Q: An arginine on a strand of the target, a Corynebacterium IS21-like transposase C-terminal domain protein, offers a nanobody both a positive charge and a long flank to lean on. Here is the target: MFGVRPAVRLPRNYYVTVDTNQYSVDPTFIDRLVTVRSTLDEIAVTGPHGEPAAVHPRHWGQHKVITDPAHTQTARAMRRDLATASERFQPDTAVDIADLSIYDHIA

And here is the starting nanobody, numbered sequentially rather than by an antibody scheme: EVQLVESGGGLVQAGGSLRLSCAASGSISNIISTGWYRQAPGKQRVVVASIDDDGSIYYSNSVKGRFTISRDNAKNTVYLQMNSLKPEDTAVYYCWLFAWSGRDYWGQGTQVTVSS

Predicted structure:
Amino acid sequence: MFGVRPAVRLPRNYYVTVDTNQYSVDPTFIDRLVTVRSTLDEIAVTGPHGEPAAVHPRHWGQHKVITDPAHTQTARAMRRDLATASERFQPDTAVDIADLSIYDHIA
Amino acid sequence: EVQLVESGGGLVQAGGSLRLSCAASGSISNIISTGWYRQAPGKQRVVVASIDDDGSIYYSNSVKGRFTISRDNAKNTVYLQMNSLKPEDTAVYYCWLFAWSGRDYWGQGTQVTVSS
Repeated sequence: MFGVRPAVRLPRNYYVTVDTNQYSVDPTFIDRLVTVRSTLDEIAVTGPHGEPAAVHPRHWGQHKVITDPAHTQTARAMRRDLATASERFQPDTAVDIADLSIYDHIA
Repeated sequence: EVQLVESGGGLVQAGGSLRLSCAASGSISNIISTGWYRQAPGKQRVVVASIDDDGSIYYSNSVKGRFTISRDNAKNTVYLQMNSLKPEDTAVYYCWLFAWSGRDYWGQGTQVTVSS
């Protein structure tokens, strides 16, 4: 991926792939376009307007998963907030978004 | 260790102008991006303007034509010239600096208040 800057929509698991390795990204960018930037030593990810989204040391193995614990903490906080909001705003007909993939289970 | 210090905020009447500055206290090279967020009370922090490493500039639709972002690479300082200010521009303005050799750096914020 050296020298290429693809824009990709950040999936719900909040990882981007570079040369078979997965790197975590700030989950607040889920479903938004992110741009992956690389050097020999680092992977950086920016949001749609240049916002900082991730920085990692570059890994040259295969099929590695590189996670910044701050992203995991943010994702956990986001899931907690969604569960709380679902309990408050959609009591009778709501599907618990934090426990189920509403798209997959309903379809 | 890098710290960002915003300055230039304050109280101004609608139609007025302010210039925000964000100076890095330290040596940073290989900047990926820099810019400004703002956060109004009770709302999420949103991007106002940014400059990327290739010189590309973004402005949000609400500020386009009124605000101008610029930077001085020798001083590691980014500026936001805010003209034709509106009460809707009232917010805490935060700068960021994203660099390869470091992490994302954030200022502590400067209040901008626009009275009608």

How does it sit?

A: Every structure and binding outcome here is computed, not measured. The binder's CDR2 aspartates face the target's Arg37, its CDR3 aromatics cover neighboring strands, and its framework meets the target loop from His49 to Pro52.

Q: Does the first candidate, with binder mutations S33I and S50T, bind more or less avidly than the start?

A: Far less avidly, by prediction, and with no reliable pose. The binder's Ser33 and Ser50 hydrogen-bond to the target backbone at Gly50 and His49, respectively. Isoleucine has no hydroxyl and threonine adds a methyl, so either might disturb this close fit.

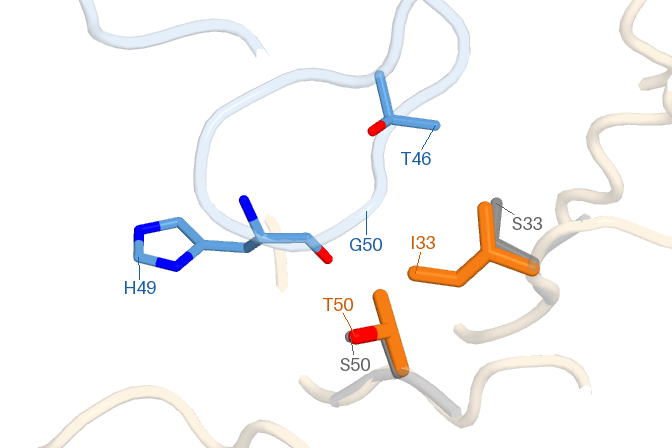
S33I and S50T laid onto the earlier pose near target Thr46, His49 and Gly50, with old side chains gray, new ones orange and target residues blue. These views use one predicted model apiece and draw its polar contacts as dashes; the text counts only contacts that most of the models share.

Q: Should I prioritize I31V?

A: No; predicted binding falls steeply, and placement becomes uncertain. The binder's Ile31 has no steady target contact, so contacts don't explain this. It may support the shape of CDR1.

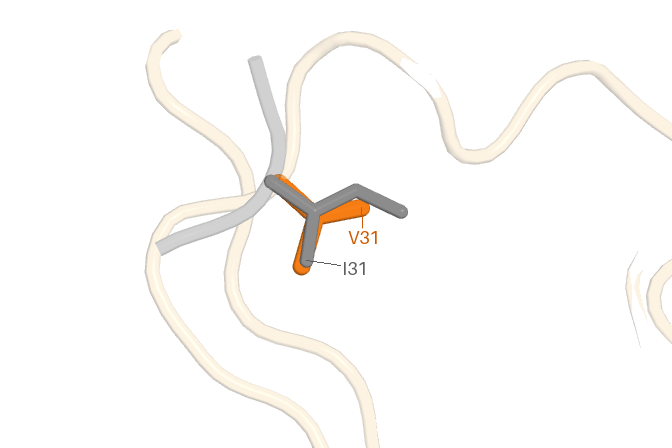
I31V, with no target residue close enough to draw.

Q: Should D53S, Y58L and S101I go into affinity maturation?

A: No; they seem to undermine binding badly, leaving no trustworthy pose. The binder gives up Asp53's salt bridges to target Arg5 and Arg37, and Tyr58's ring against target His49. Ser101 only grazes target Glu42. The blame can't be divided.

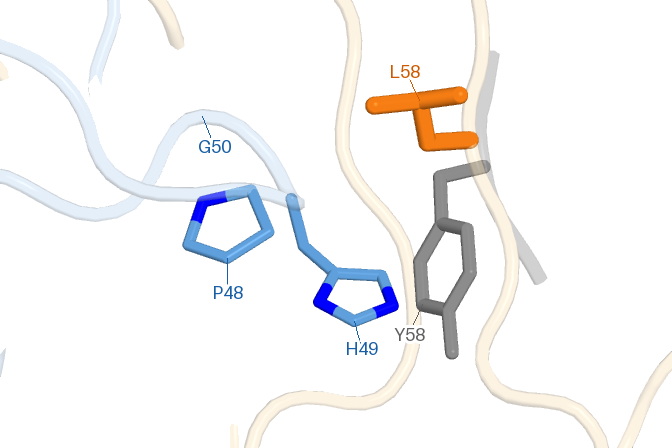
Y58L beside target Pro48, His49 and Gly50.

Q: How avidly does the candidate with F98I, W100R and D104Y bind?

A: Much less avidly in the model, which cannot place it convincingly. The binder's Phe98 covers target Thr46, Pro52 and Val55, Trp100 spreads from target Arg37 to Ala44, and Asp104 touches target Pro52. Losing those rings probably hurts, and the new arginine could repel Arg37.

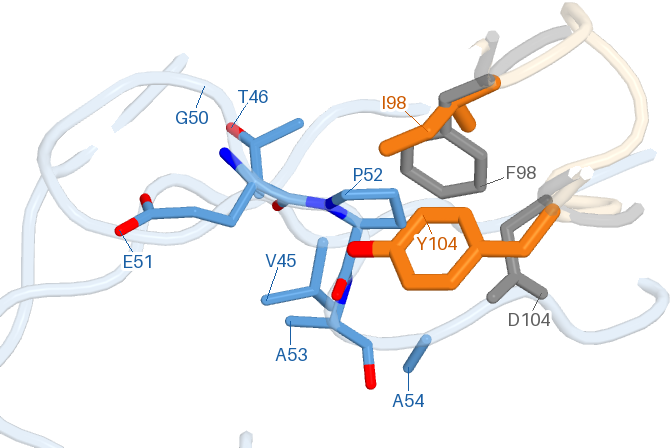
D104Y and F98I laid onto the earlier pose near target Thr46, Glu51 and Pro52.

Q: Do I32V and Y58Q deserve priority?

A: No; expected binding drops sharply, with no dependable pose. The binder's Ile32 leans on target Arg37, and Tyr58 on target His49. A shorter branch and a flexible amide may cover these less well.

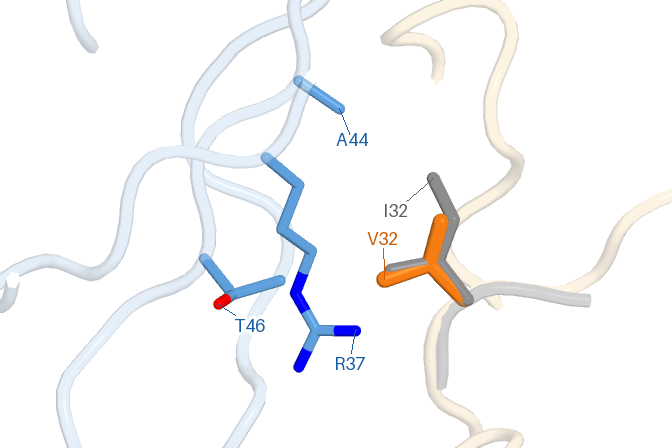
I32V laid onto the earlier pose near target Arg37, Ala44 and Thr46.

Q: Do S50Y and F98N belong in the maturation round?

A: No; predicted binding is far weaker and the pose unresolved. Tyrosine may crowd the spot where the binder's Ser50 bonds to target His49, while asparagine puts a polar group on Phe98's largely nonpolar patch.

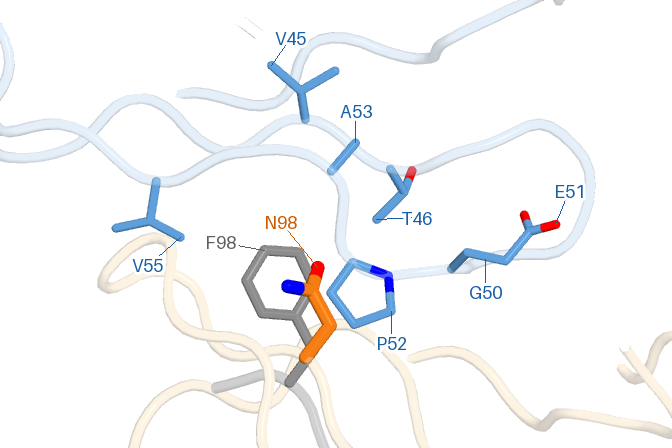
F98N laid onto the earlier pose near target Thr46, Pro52 and Val55.

Q: With D53V and D104V, is binding more or less avid?

A: Far more avid, by prediction, making this the best design so far. The binder's Val53 only brushes target Arg37, the aspartate's salt bridges are gone, and Asp52 loses its own to Arg37. Val104 keeps the contact with target Pro52. A nonpolar side chain plausibly suits that proline better than a carboxylate, though neither mutation is tested alone.

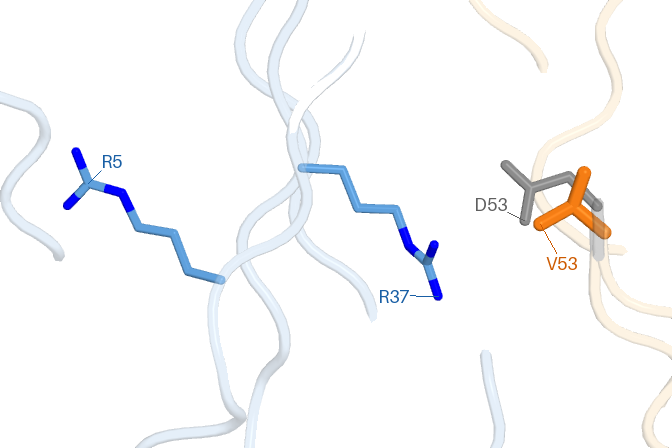
D53V beside target Arg5 and Arg37.

Q: On that new background, should I prioritize D52E, F98W and S101N?

A: No; modelled binding falls a long way, and the pose shifts. The binder's Glu52 reaches target Gly50, but Trp98 leaves target Pro52 and Val55 for Arg37. Asn101 loses the backbone hydrogen bond that Ser101 makes to target Glu42 in the best design so far. The larger ring may displace CDR3.

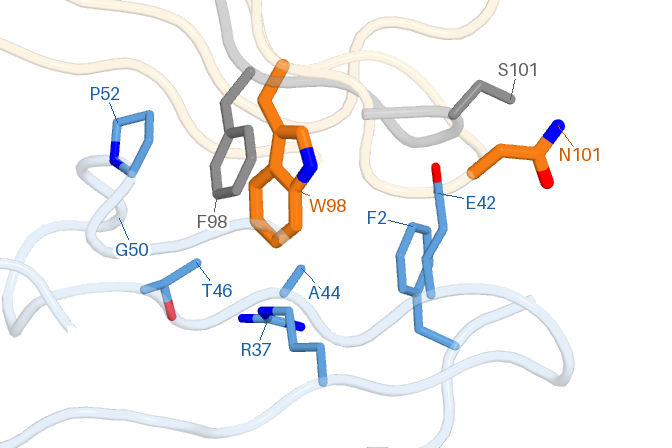
F98W and S101N among target Arg37, Glu42, Thr46 and Pro52.

Q: Should S33K and F98L go forward for maturation?

A: No; they appear to weaken binding greatly, and no credible pose emerges. A long lysine seems ill suited to the binder's Ser33 site, tight against target Gly50, and leucine lacks Phe98's broad face.

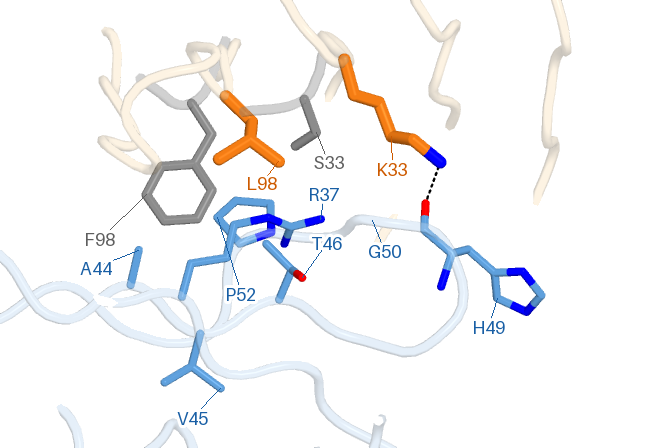
F98L and S33K near target Thr46, Gly50 and Pro52.

Q: Is F98L with G102F more or less avid than the best design so far?

A: Much less, the model suggests, with a shifted pose. The binder's Leu98 hardly reaches target Thr46 and Pro52. Phe102 loses the glycine's backbone bond to target Glu42 and spreads over target Arg37, Ser38 and Thr39, which Trp100 vacates. The new ring seems to compete with the tryptophan.

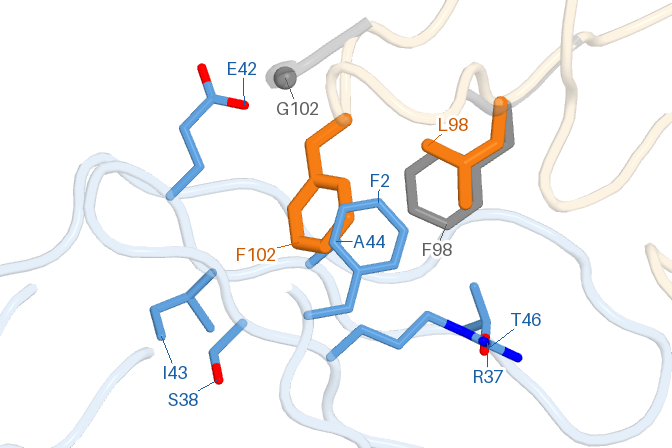
G102F and F98L near target Arg37, Glu42 and Thr46, with the old binder laid onto the new pose.

Q: Should I prioritize W100S?

A: No; predicted binding plainly falls. The binder's Trp100 lies across target Phe2, Arg37, Ser38, Thr39, Glu42 and Ala44, whereas serine holds no steady contact. Gly102's backbone bond to target Glu42 also goes, so the indole probably both covers surface and steadies the loop.

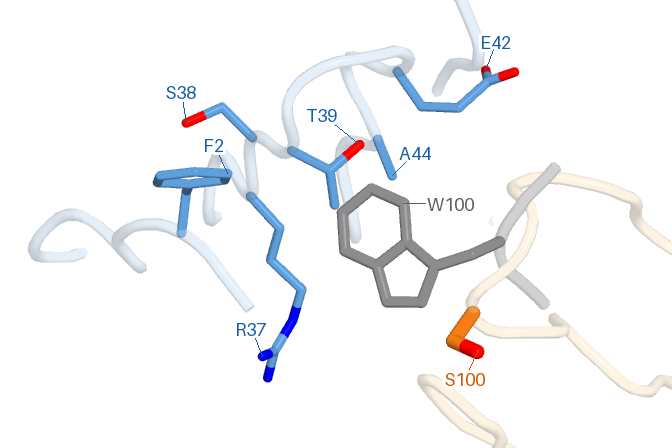
W100S beside target Phe2, Arg37, Thr39 and Glu42.

Q: Is Y58H one for affinity maturation?

A: No; it seems to undermine binding. The binder's His58 still rests against target His49, so no lost contact explains it. Tyrosine's larger ring may simply cover that histidine better.

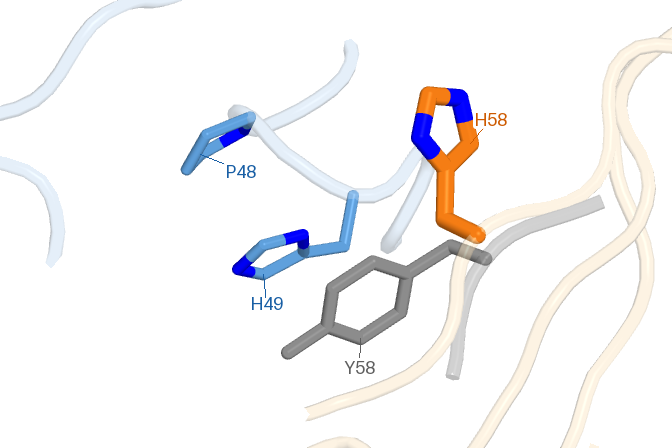
Y58H beside target Pro48 and His49.

Q: Do S33D and Y58R make binding more or less avid?

A: Far less avid, as computed, with no settled pose. Aspartate replaces the binder's hydroxyl at target Gly50 with a charge that could repel target Glu51, and arginine removes the ring against target His49.

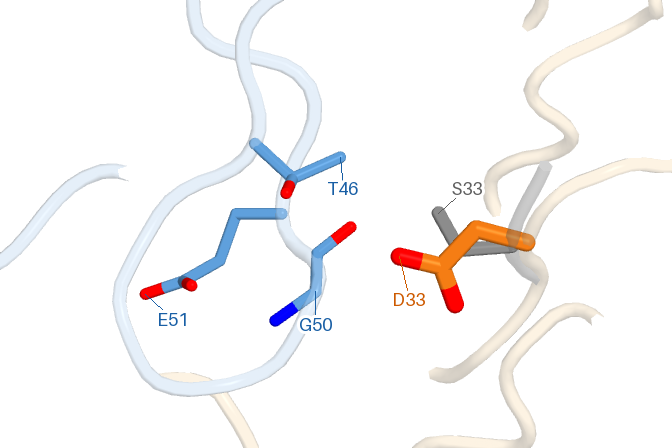
S33D laid onto the earlier pose near target Thr46, Gly50 and Glu51.

Q: Would you prioritize S50A with Y58R?

A: No; expected binding is much weaker. The binder's Ala50 cannot make the serine's hydrogen bond to target His49. Arg58 stays against His49 and bonds to the backbone of target Pro48, but that apparently doesn't make up for the lost hydroxyl and ring.

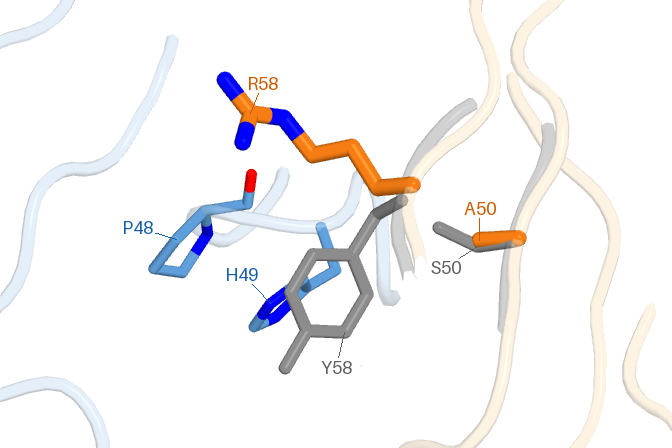
Y58R and S50A near target Pro48 and His49, with the old binder laid onto the new pose.

Q: Should S101V enter the maturation round?

A: It's optional; predicted binding is about the same, and Ser101 stays. The binder bonds to target Glu42 through its backbone here, which valine does equally well.

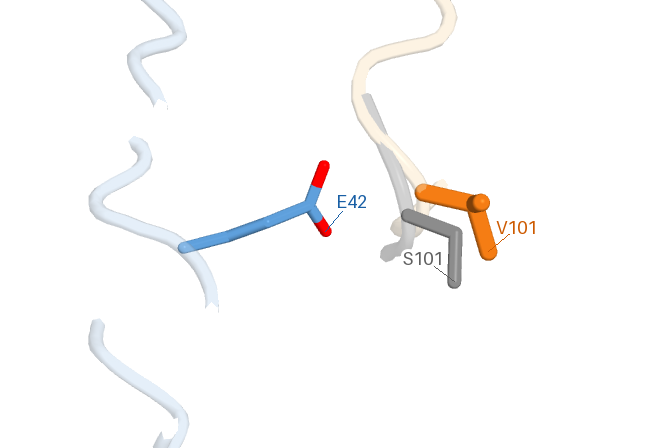
S101V beside target Glu42.

Q: Does S101G bind more or less avidly?

A: More avidly, by prediction, and it becomes the best design so far. The backbone bond to target Glu42 persists, and the binder's Trp96 gains contact with target Gly50. Since serine and valine perform alike, glycine's backbone freedom may be what helps CDR3 settle.

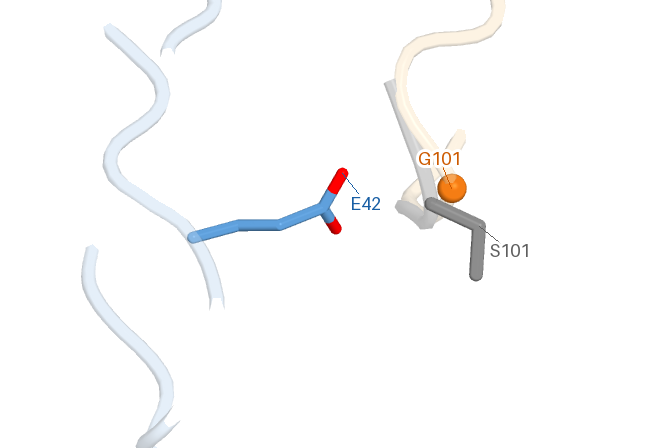
S101G beside target Glu42.

Q: Should I prioritize S33R, Y58R and G101N?

A: No; modelled binding drops heavily, and the pose is in doubt. The binder surrenders its small hydroxyl at target Gly50, its ring at target His49 and its flexible glycine at target Glu42. Any of these could matter.

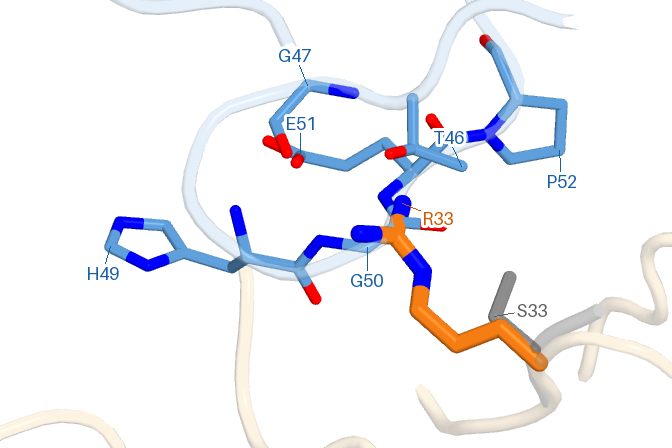
S33R laid onto the earlier pose near target His49, Gly50 and Glu51.

Q: Should D52E, V53D and G102R go into affinity maturation?

A: Yes; they seem to boost binding, and all are kept. Where the binder's Asp52 and Val53 only skim target Arg37, Glu52 forms a salt bridge with it and touches target Gly50, while the restored Asp53 pairs with target Arg5 and Arg37. Arg102 keeps the backbone bond to target Glu42 and extends over target Val55, His56 and Pro57. The credit can't be split, but the return of Asp53 hints that D104V drives the earlier gain.

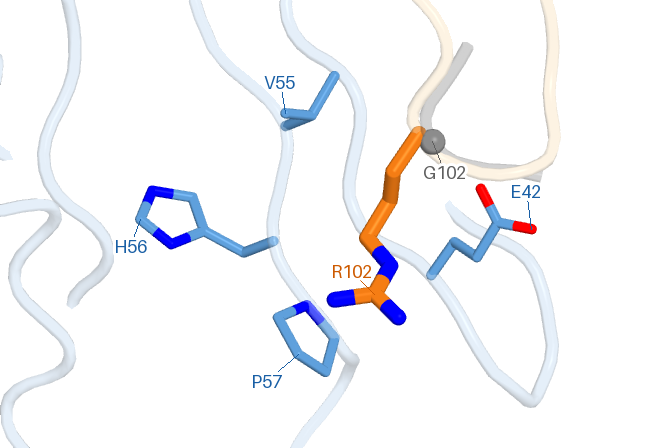
G102R beside target Glu42, Val55, His56 and Pro57.

Q: Which design is best overall?

A: That last candidate, which carries D52E, S101G, G102R and D104V relative to the start. It has a confident modelled interface and far better predicted binding. Its sequence is: EVQLVESGGGLVQAGGSLRLSCAASGSISNIISTGWYRQAPGKQRVVVASIEDDGSIYYSNSVKGRFTISRDNAKNTVYLQMNSLKPEDTAVYYCWLFAWGRRVYWGQGTQVTVSS

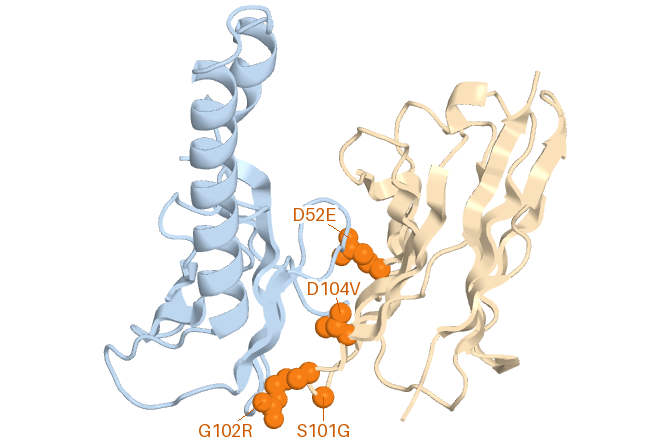
The final complex, with the target pale blue, the binder pale orange and side chains that differ from the start as orange spheres.

Q: What does this target want from a binder?

A: The predictions favor broad rings on the target's strands: binder Phe98 over Ala44, Thr46, Pro52 and Val55, and Trp100 across Arg37 and its neighbors. Along the target's His49 loop, they favor small hydroxyls at binder positions 33 and 50 for backbone hydrogen bonds, with Tyr58 against the histidine and nonpolar Val104 joining Trp96 and Trp106 at Pro52.

The binder's Gly101 and Arg102 hold target Glu42 through their backbone, with the arginine reaching toward target Pro57. Acidic residues at binder positions 52 to 54 complement target Arg5 and Arg37, although a design without the salt bridges from 52 and 53 also fares well.

The predictions argue against shortening the binder's Ile31, shrinking Trp100 or swapping Tyr58 for histidine. Replacing Ser33, Ser50 or Phe98, or adding a ring at 102, also looks unfavorable, though that evidence comes only from combined mutations.